# Fitting a helical minibinder to a CRAL-TRIO domain

This site on a CRAL-TRIO domain-containing protein from Thalassiosirophycidae poses a mixed chemical problem. Leucine, valine, isoleucine and phenylalanine side chains lie close to asparagines, serines and charges of both signs. A binder has to cover the nonpolar surface without stranding the polar groups around it.

Target sequence: MNTLAVASFLAGISSSSAFSSAIISSKPSLQSLLTTHQSEIDSLKSIATSISTNEAISPKNDVFYLRYILEPAYADADERETALKSNIDWRMNEGLSIVTSAHDAIALAVSSDDGRWKNDPVRQAAPHSSKINEYITTTQCITTTLPSTNDLVYCIRAGKIDDAALMSAVSIDNMVDFFLYCKEVNAQIADRNSLQSDSLVKIITCNDLTSVKLIGGSKDFRSSLSLASKKANGLYPSLNGKTLLLNLPKLLGALVKLFTPLLPKAVVERISFANGPLGSVEDLREIVLGGKGREEFVKEVGELAYD

Starting minibinder, 69 residues: MSERERRRERRERKLDRILEDLQDMIDELDEEAEEDDDDDEDNIIAYQFLTVLLLIVAQNYDEIRRNLP

A model of the two together, with the target as the first chain:
Amino acid sequence: MNTLAVASFLAGISSSSAFSSAIISSKPSLQSLLTTHQSEIDSLKSIATSISTNEAISPKNDVFYLRYILEPAYADADERETALKSNIDWRMNEGLSIVTSAHDAIALAVSSDDGRWKNDPVRQAAPHSSKINEYITTTQCITTTLPSTNDLVYCIRAGKIDDAALMSAVSIDNMVDFFLYCKEVNAQIADRNSLQSDSLVKIITCNDLTSVKLIGGSKDFRSSLSLASKKANGLYPSLNGKTLLLNLPKLLGALVKLFTPLLPKAVVERISFANGPLGSVEDLREIVLGGKGREEFVKEVGELAYD
Amino acid sequence: MSERERRRERRERKLDRILEDLQDMIDELDEEAEEDDDDDEDNIIAYQFLTVLLLIVAQNYDEIRRNLP
Repeated sequence: MNTLAVASFLAGISSSSAFSSAIISSKPSLQSLLTTHQSEIDSLKSIATSISTNEAISPKNDVFYLRYILEPAYADADERETALKSNIDWRMNEGLSIVTSAHDAIALAVSSDDGRWKNDPVRQAAPHSSKINEYITTTQCITTTLPSTNDLVYCIRAGKIDDAALMSAVSIDNMVDFFLYCKEVNAQIADRNSLQSDSLVKIITCNDLTSVKLIGGSKDFRSSLSLASKKANGLYPSLNGKTLLLNLPKLLGALVKLFTPLLPKAVVERISFANGPLGSVEDLREIVLGGKGREEFVKEVGELAYD
Repeated sequence: MSERERRRERRERKLDRILEDLQDMIDELDEEAEEDDDDDEDNIIAYQFLTVLLLIVAQNYDEIRRNLP
């Protein structure tokens, strides 16, 4: 902060409000959060490693444990420990192939000589990817970084997915595994990126609802989404950011907004609406993922017709 | 099992029932559309509305659960 910025902050109340608001409301650094909660993190990490020393099951990254400490839903240390143990048990058993596949695919994807993220190894390692990738391409299911906050943007272009054809090729359980894998990958990337950016990364879930007239036309697709959400319950504390709804028809958007007061205020505050192709959403034009991210990929998707 | 664990389980069951009810209503609209070949604008709007609600509830499951009464 230099003398000019200080003088601008002190000189005018009305003319400096936008600039001073950004400066004052800066998030604490991740390192500050880790330092503040280090003993609690060490305690949770010790519990996890006493159950398993496998890094895919009991992550070494302190951010994984910090998310339990920051989760408002846990009233005390006993609830945090219980939730952690339940997650580690899932990671050792039902989730083992999912978490290990995600861990190994991410390690391969970041090992390139140029240090840039490689999406193809991650998608190819997904459960049942040989079938699912025929119907959900990389341009229909996008992960990128929001430059303003370093949060991940996980976008599904639902209007571009032939869900009836997809679900004729795969089972509900196959899709549930695919969705849980995507969530696990995004969680591990978010934890990695948090350390690299010194900022607690969250996931913005984005739904592109262009041509949504028959969204959810497959009962099996809706069931897989619902079941995956239930199975993910309690596995990813303090990871979800905003839910972004793109290109919702005006009438439907008005009806959804009338319903939102029936939802918890904390959830309503996280729901956002926007229009235009994905690439026109503010702050998606630049990517930061350990440096330059997928800028050319996001630009390419933004230039795809959504008409 | 603690009282807090019992509250968490009640909230989960309640939220699971909400998801089931949303899917049942969507299924009823799908069945009506198959039997009646007419495009009923009200049924299309209702279908899309329930589908978007299902998506919101599913994607925010954990946050909704922890804030249920």

All structures and binding outcomes here are predictions from a structural model, and none comes from an experiment.

The binder's first helix runs along polar target residues, including K219, R222, S223 and K230. Its second helix meets the target's hydrophobic L245, L252, V256 and F259, and hydrogen bonds with N207 and T243. Each variant makes substitutions in the running best, initially the starting design, and is compared with it. Substitutions carry forward only when a variant becomes the new running best.

## 1. L54->D and N60->M

With L54->D and N60->M, the design is expected to be a weaker binder. L54 rests against the target's R222, which aspartate hardly reaches despite its complementary charge. M60 adds contact with the target's R270 and I271 but gives up the hydrogen bond from N60 to T243. Either loss could be responsible.

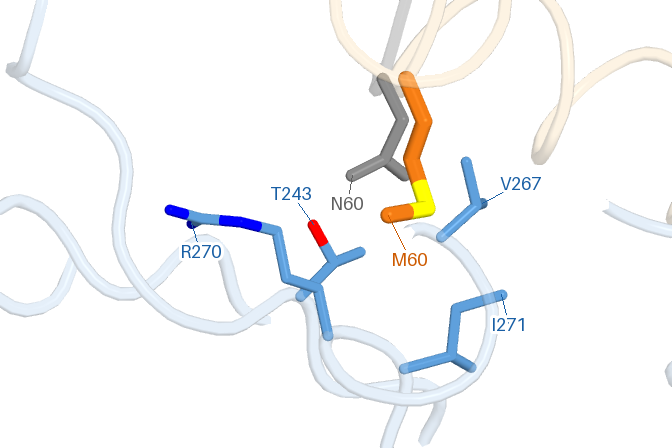
N60->M beside T243, V267, R270 and I271, with the old side chain gray, the new one orange and target residues blue. The close-ups each come from a single predicted structure, whose polar contacts are dashed; the text follows the consensus of the predictions, so the two can differ.

## 2. L55->M and Y61->A

Combining L55->M with Y61->A is predicted to be damaging. Methionine keeps the leucine's contact with the target's N207 and also reaches L209. Alanine, however, loses the tyrosine's contacts with K230 and N233 on the target and only grazes S229. The missing ring is the likelier cause, though the pair cannot be separated.

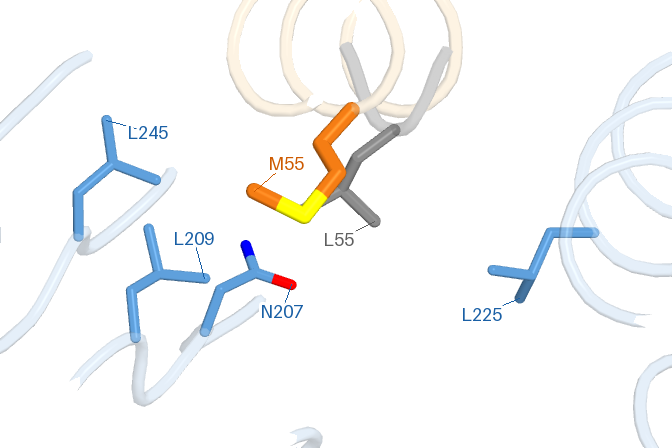
L55->M with target residues N207, L209, L225 and L245.

## 3. I56->T and Y61->F

I56->T together with Y61->F makes the design less likely to bind, by the model. Phenylalanine preserves the contacts with the target's K230 and N233. Threonine still meets the target's I271 but loses L245, and the binder's V52 parts from V256. A smaller, more polar side chain plausibly suits this hydrophobic patch poorly.

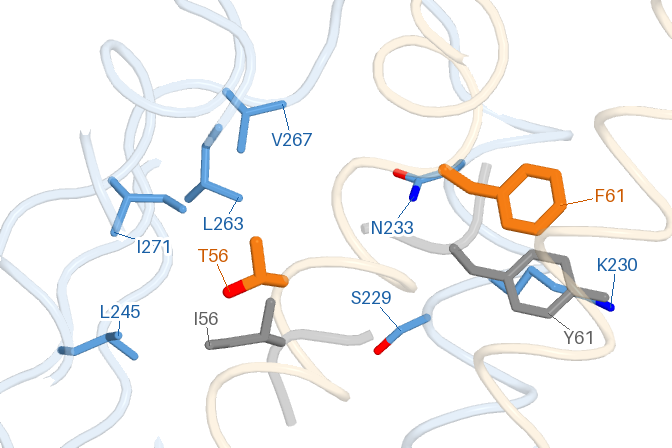
I56->T and Y61->F among target residues K230, N233, L245 and I271.

## 4. D16->N and R66->Y

The pair D16->N and R66->Y is predicted to be advantageous, and becomes the running best. Position 16 stays against the target's K230. Y66 keeps contact with the target's A73 and forfeits a salt bridge to E71, but it also removes a positive charge from beside R270. Relieving that repulsion may help, as may a new contact between the binder's Y61 and the target's S229.

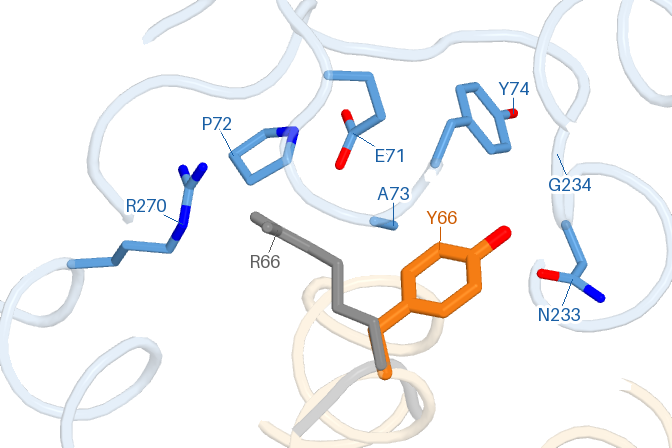
R66->Y near target residues E71, A73 and R270.

## 5. D24->E

D24->E is predicted to be tolerated, with essentially no change, so the running best stands. Neither acid makes a lasting contact with the target, which probably explains why an extra methylene matters so little.

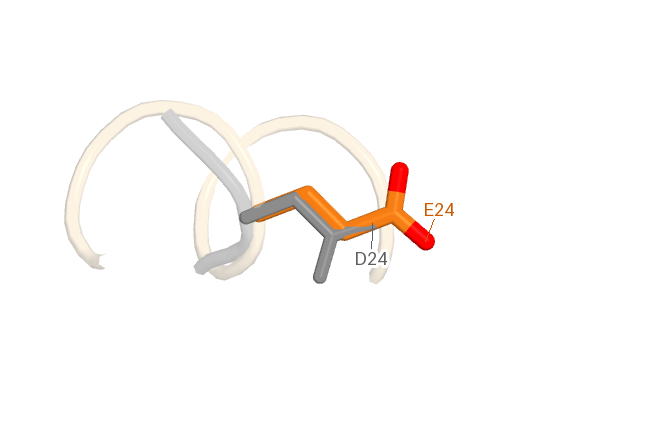
D24->E, with no target residue close enough to draw.

## 6. Q23->F

Q23->F is expected to give a much weaker binder. In the running best, the glutamine hydrogen bonds with the target's S223, including its backbone, and with S226. Phenylalanine lies against both serines and R222 but has no group to make those bonds. Covering hydroxyls with a nonpolar ring appears to be a poor exchange.

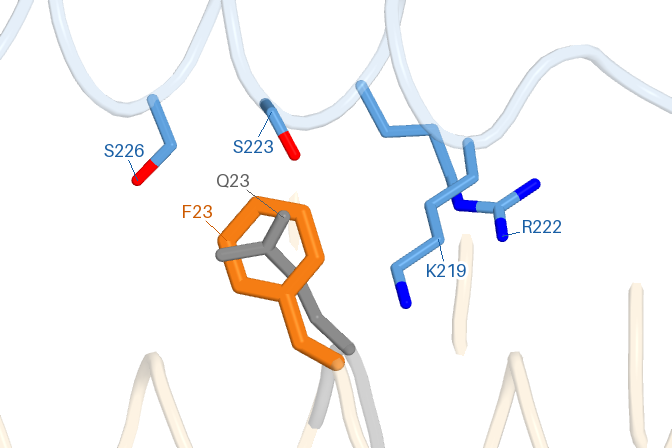
Q23->F beside target residues R222, S223 and S226.

## 7. D24->E, F49->L and I64->V

By the model, D24->E, F49->L and I64->V together leave the design about as likely to bind, and none is kept. E24 remains clear of the target, and V64 retains the contact with its V267. L49 loses the target's L252 but holds L255, V256 and F259, while the binder's L53 now also meets F259. This patch seems to accept a somewhat smaller hydrophobic residue.

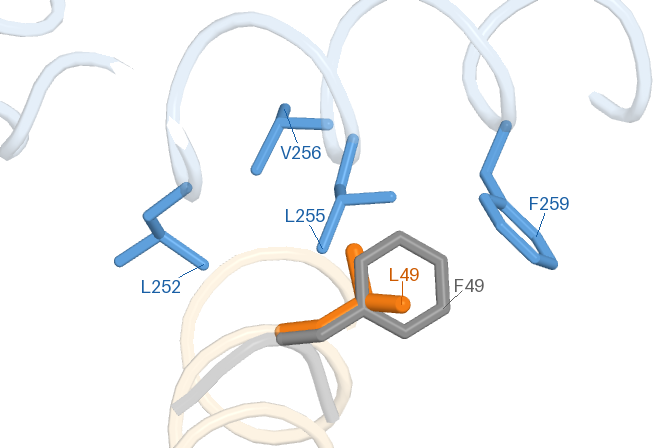
F49->L against target residues L252, L255, V256 and F259.

## 8. Q48->F and N67->D

The variant carrying Q48->F and N67->D is expected to be a weaker binder. F48 adds the target's V212 and P249 to the glutamine's partners, L214 and L252, although the neighboring F49 loses the target's L255. D67 leaves the target's P264 and only brushes A266. The broader contact at position 48 apparently does not make up for changes elsewhere.

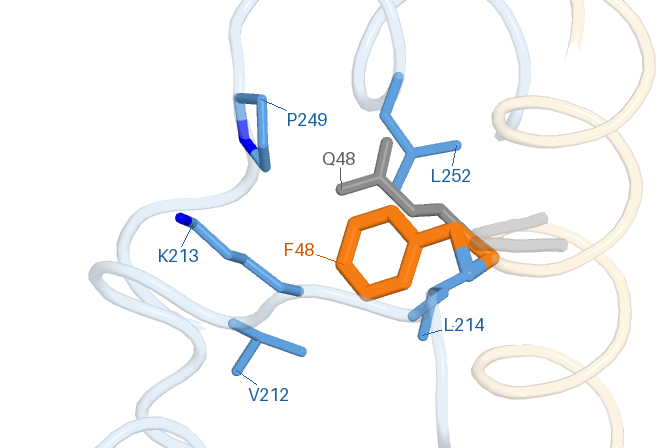
Q48->F among target residues V212, L214, P249 and L252.

## 9. I64->V

On its own, I64->V is predicted to be tolerated but brings no gain, so isoleucine stays. Both branched side chains touch the target's V267, suggesting that the extra carbon contributes little.

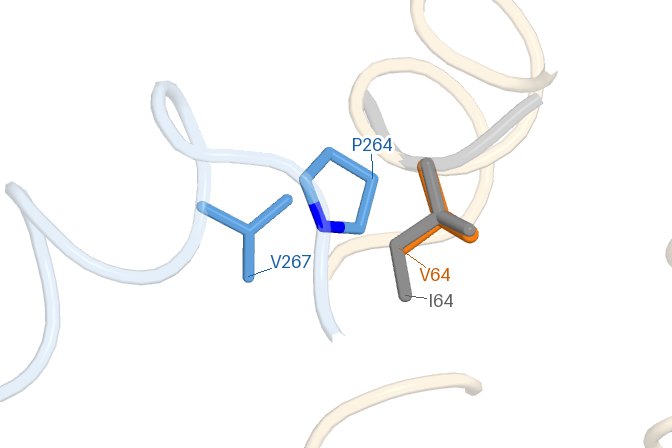
I64->V beside target residues P264 and V267.

## 10. Q23->Y and E63->W

Q23->Y with E63->W is predicted to be severely damaging. Tyrosine keeps a hydrogen bond to the target's S223 but loses those to its backbone and to S226. W63 lies against the target's A266, V267 and R270 and bonds to the A266 backbone, at the cost of the glutamate's salt bridge with R270 and hydrogen bond with N240. Both substitutions may contribute, and the result fits the earlier sign that position 23 disfavors a ring.

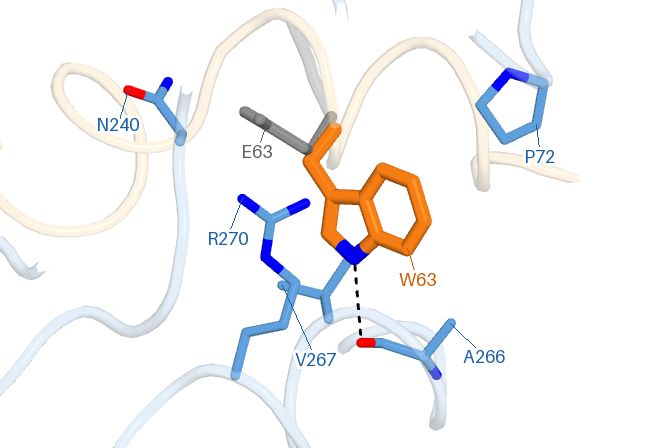
E63->W with target residues N240, A266, V267 and R270.

## 11. N16->E, D62->A and L68->Q

With N16->E, D62->A and L68->Q, the design is far less likely to bind, by the model. E16 largely loses the target's K230, despite their opposite charges. A62 gives up the aspartate's hydrogen bond to the backbone of the target's G234 and most of its contact with N233. Position 68 is marginal to the target's P264 either way, so the first two substitutions are the more plausible causes.

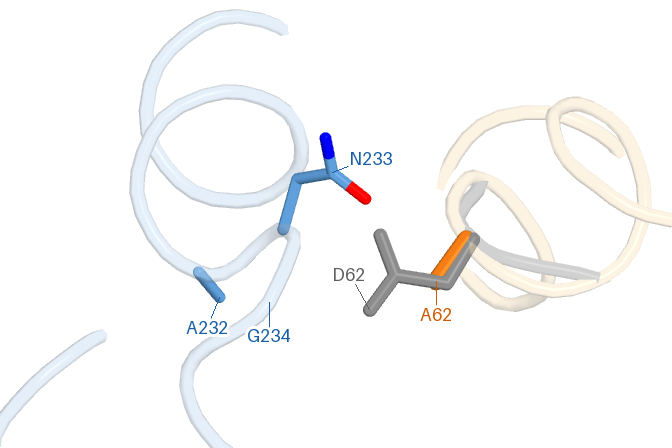
D62->A next to target residues A232, N233 and G234.

## 12. L19->V, L54->S and L55->F

A much weaker binder is expected from L19->V, L54->S and L55->F together. V19 no longer reaches the target's K230, S54 scarcely meets R222, and F55 lies against L225 instead of N207. The binder's Q23 also trades its serine hydrogen bonds for one to the target's R222, while D30 loses its salt bridge to that arginine. The disturbance is too widespread to assign to one substitution.

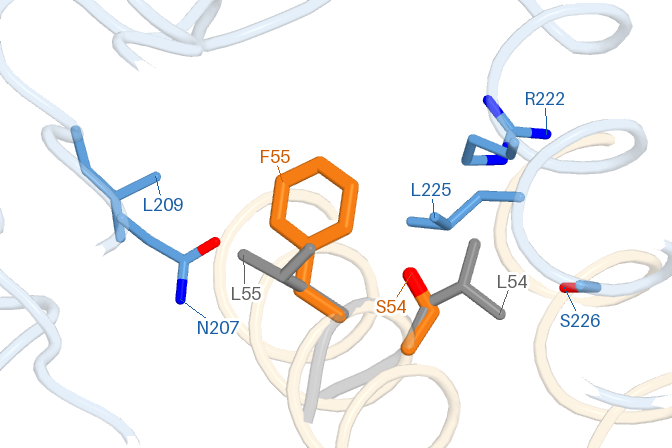
L55->F and L54->S near target residues N207, R222, L225 and S226.

## 13. R4->W, L19->M and Y66->K

R4->W, L19->M and Y66->K together are expected to make a stronger binder, which becomes the running best. R4 forms a salt bridge with the target's E79; tryptophan instead lies against E79 and T82 and hydrogen bonds with D78. Position 19 shifts from the target's K230 to S226. K66 restores the salt bridge with the target's E71 while keeping A73. Any of the three could contribute.

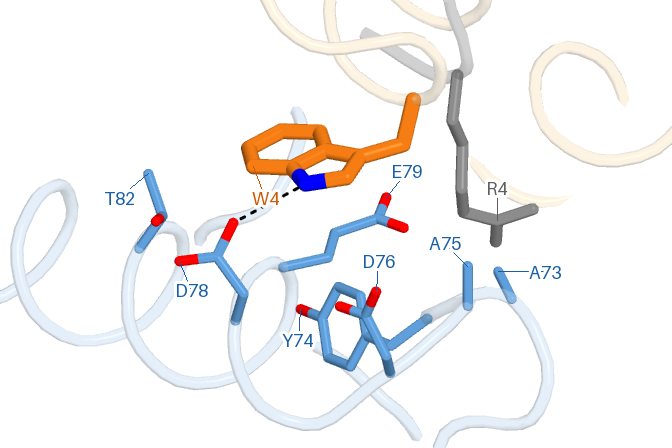
R4->W beside target residues A75, D78, E79 and T82.

## 14. W4->R and K66->R

Introducing W4->R and K66->R is predicted to be damaging. R4 regains the salt bridge with the target's E79 but loses D78 and T82. R66 pairs with the target's E71, as lysine does. Since both arginines find acidic partners, charge pairing alone seems insufficient, and the tryptophan's broader contact may be what is missed.

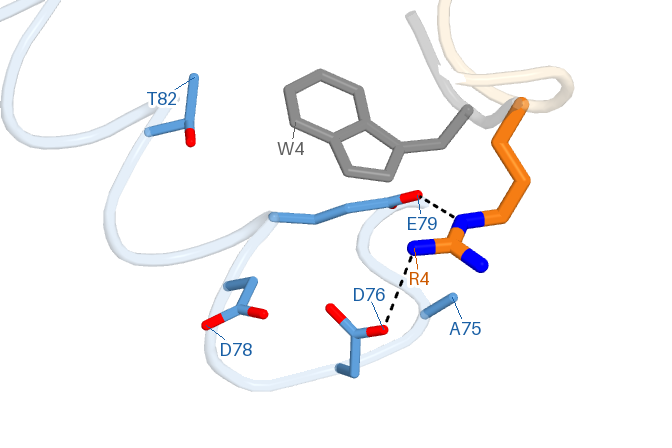
W4->R with target residues D78, E79 and T82.

## 15. D27->W

D27->W makes binding less likely, by the model. The aspartate forms salt bridges with both K219 and R222 on the target, whereas tryptophan merely rests against K219. Some first-helix contacts with the target's F9 and I13 also disappear. The simplest reading is that this basic pair favors a carboxylate over a large neutral ring.

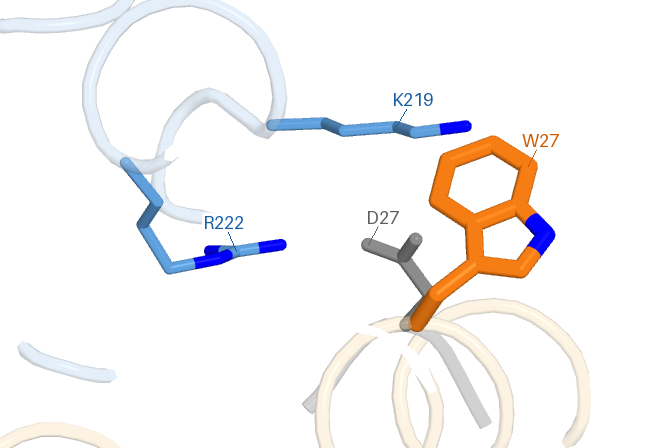
D27->W facing target residues K219 and R222.

## 16. N16->Y

N16->Y is expected to yield a weaker binder. Both side chains contact the target's K230, so the local picture does not explain the result. Farther away, the binder's I18, M25 and Q48 lose the target's I13, F9 and L214, respectively, which may reflect a small shift in how the helices sit.

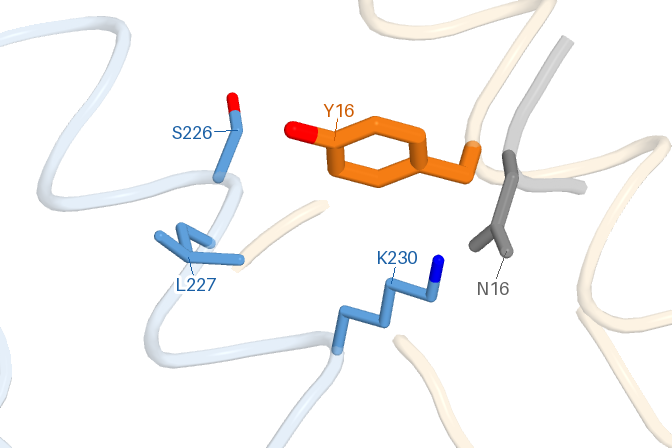
N16->Y near target residues S226, L227 and K230.

## 17. L54->F

L54->F is predicted to be advantageous and becomes the running best. Phenylalanine keeps the leucine's contact with the target's R222 and extends to S226, while the binder's I64 picks up the target's P264. A broad ring probably covers the arginine better, which would fit the poorer predictions for variants with a short aspartate or serine here.

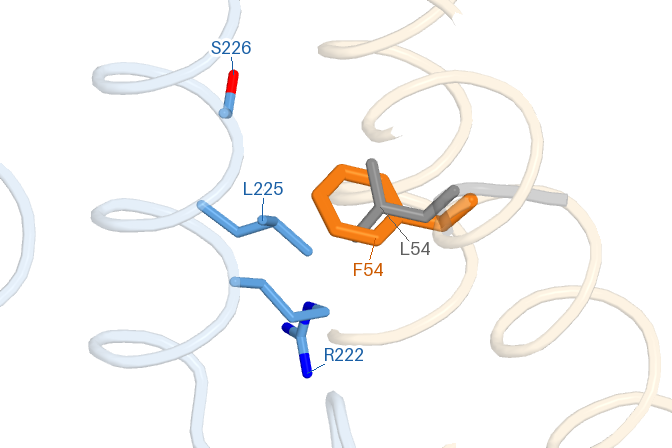
L54->F against target residues R222, L225 and S226.

## The final design

The best design overall is variant 17: MSEWERRRERRERKLNRIMEDLQDMIDELDEEAEEDDDDDEDNIIAYQFLTVLFLIVAQNYDEIRKNLP

It differs from the start by R4->W, D16->N, L19->M, L54->F and R66->K. It is expected to be a much stronger binder, and the model is confident in its interface. Of these substitutions, only L54->F was assessed alone.

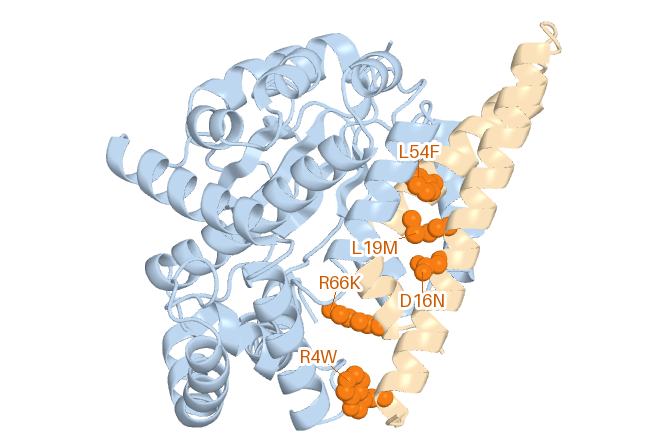
The final complex, with the target pale blue, the binder pale orange and the side chains that differ from the start as orange spheres.

## What this target wants from a binder

The predictions favor hydrophobic side chains at binder positions 49, 52, 56 and 64, facing the target's F259, V256, L245 and V267. Modest trimming is tolerated at 49 and 64. Around the target's R222, the clearest preferences are phenylalanine at 54, aspartate at 27 and glutamine rather than a ring at 23. At 16, beside the target's K230, asparagine is preferred to tyrosine.

Other preferences rest on combined substitutions and are less certain. They include tryptophan at 4, near the target's D78, E79 and T82, lysine at 66 opposite E71, and a ring at 61 against K230 and N233. The favored designs also keep the binder's N60, D62 and E63, paired with the target's T243, G234 backbone and R270, respectively.

The predictions argue against short polar residues at 54 and 56, and against trading established hydrogen bonds or the salt bridges at 27 and 63 for bulk. An opposite charge or a larger contact area is not enough by itself.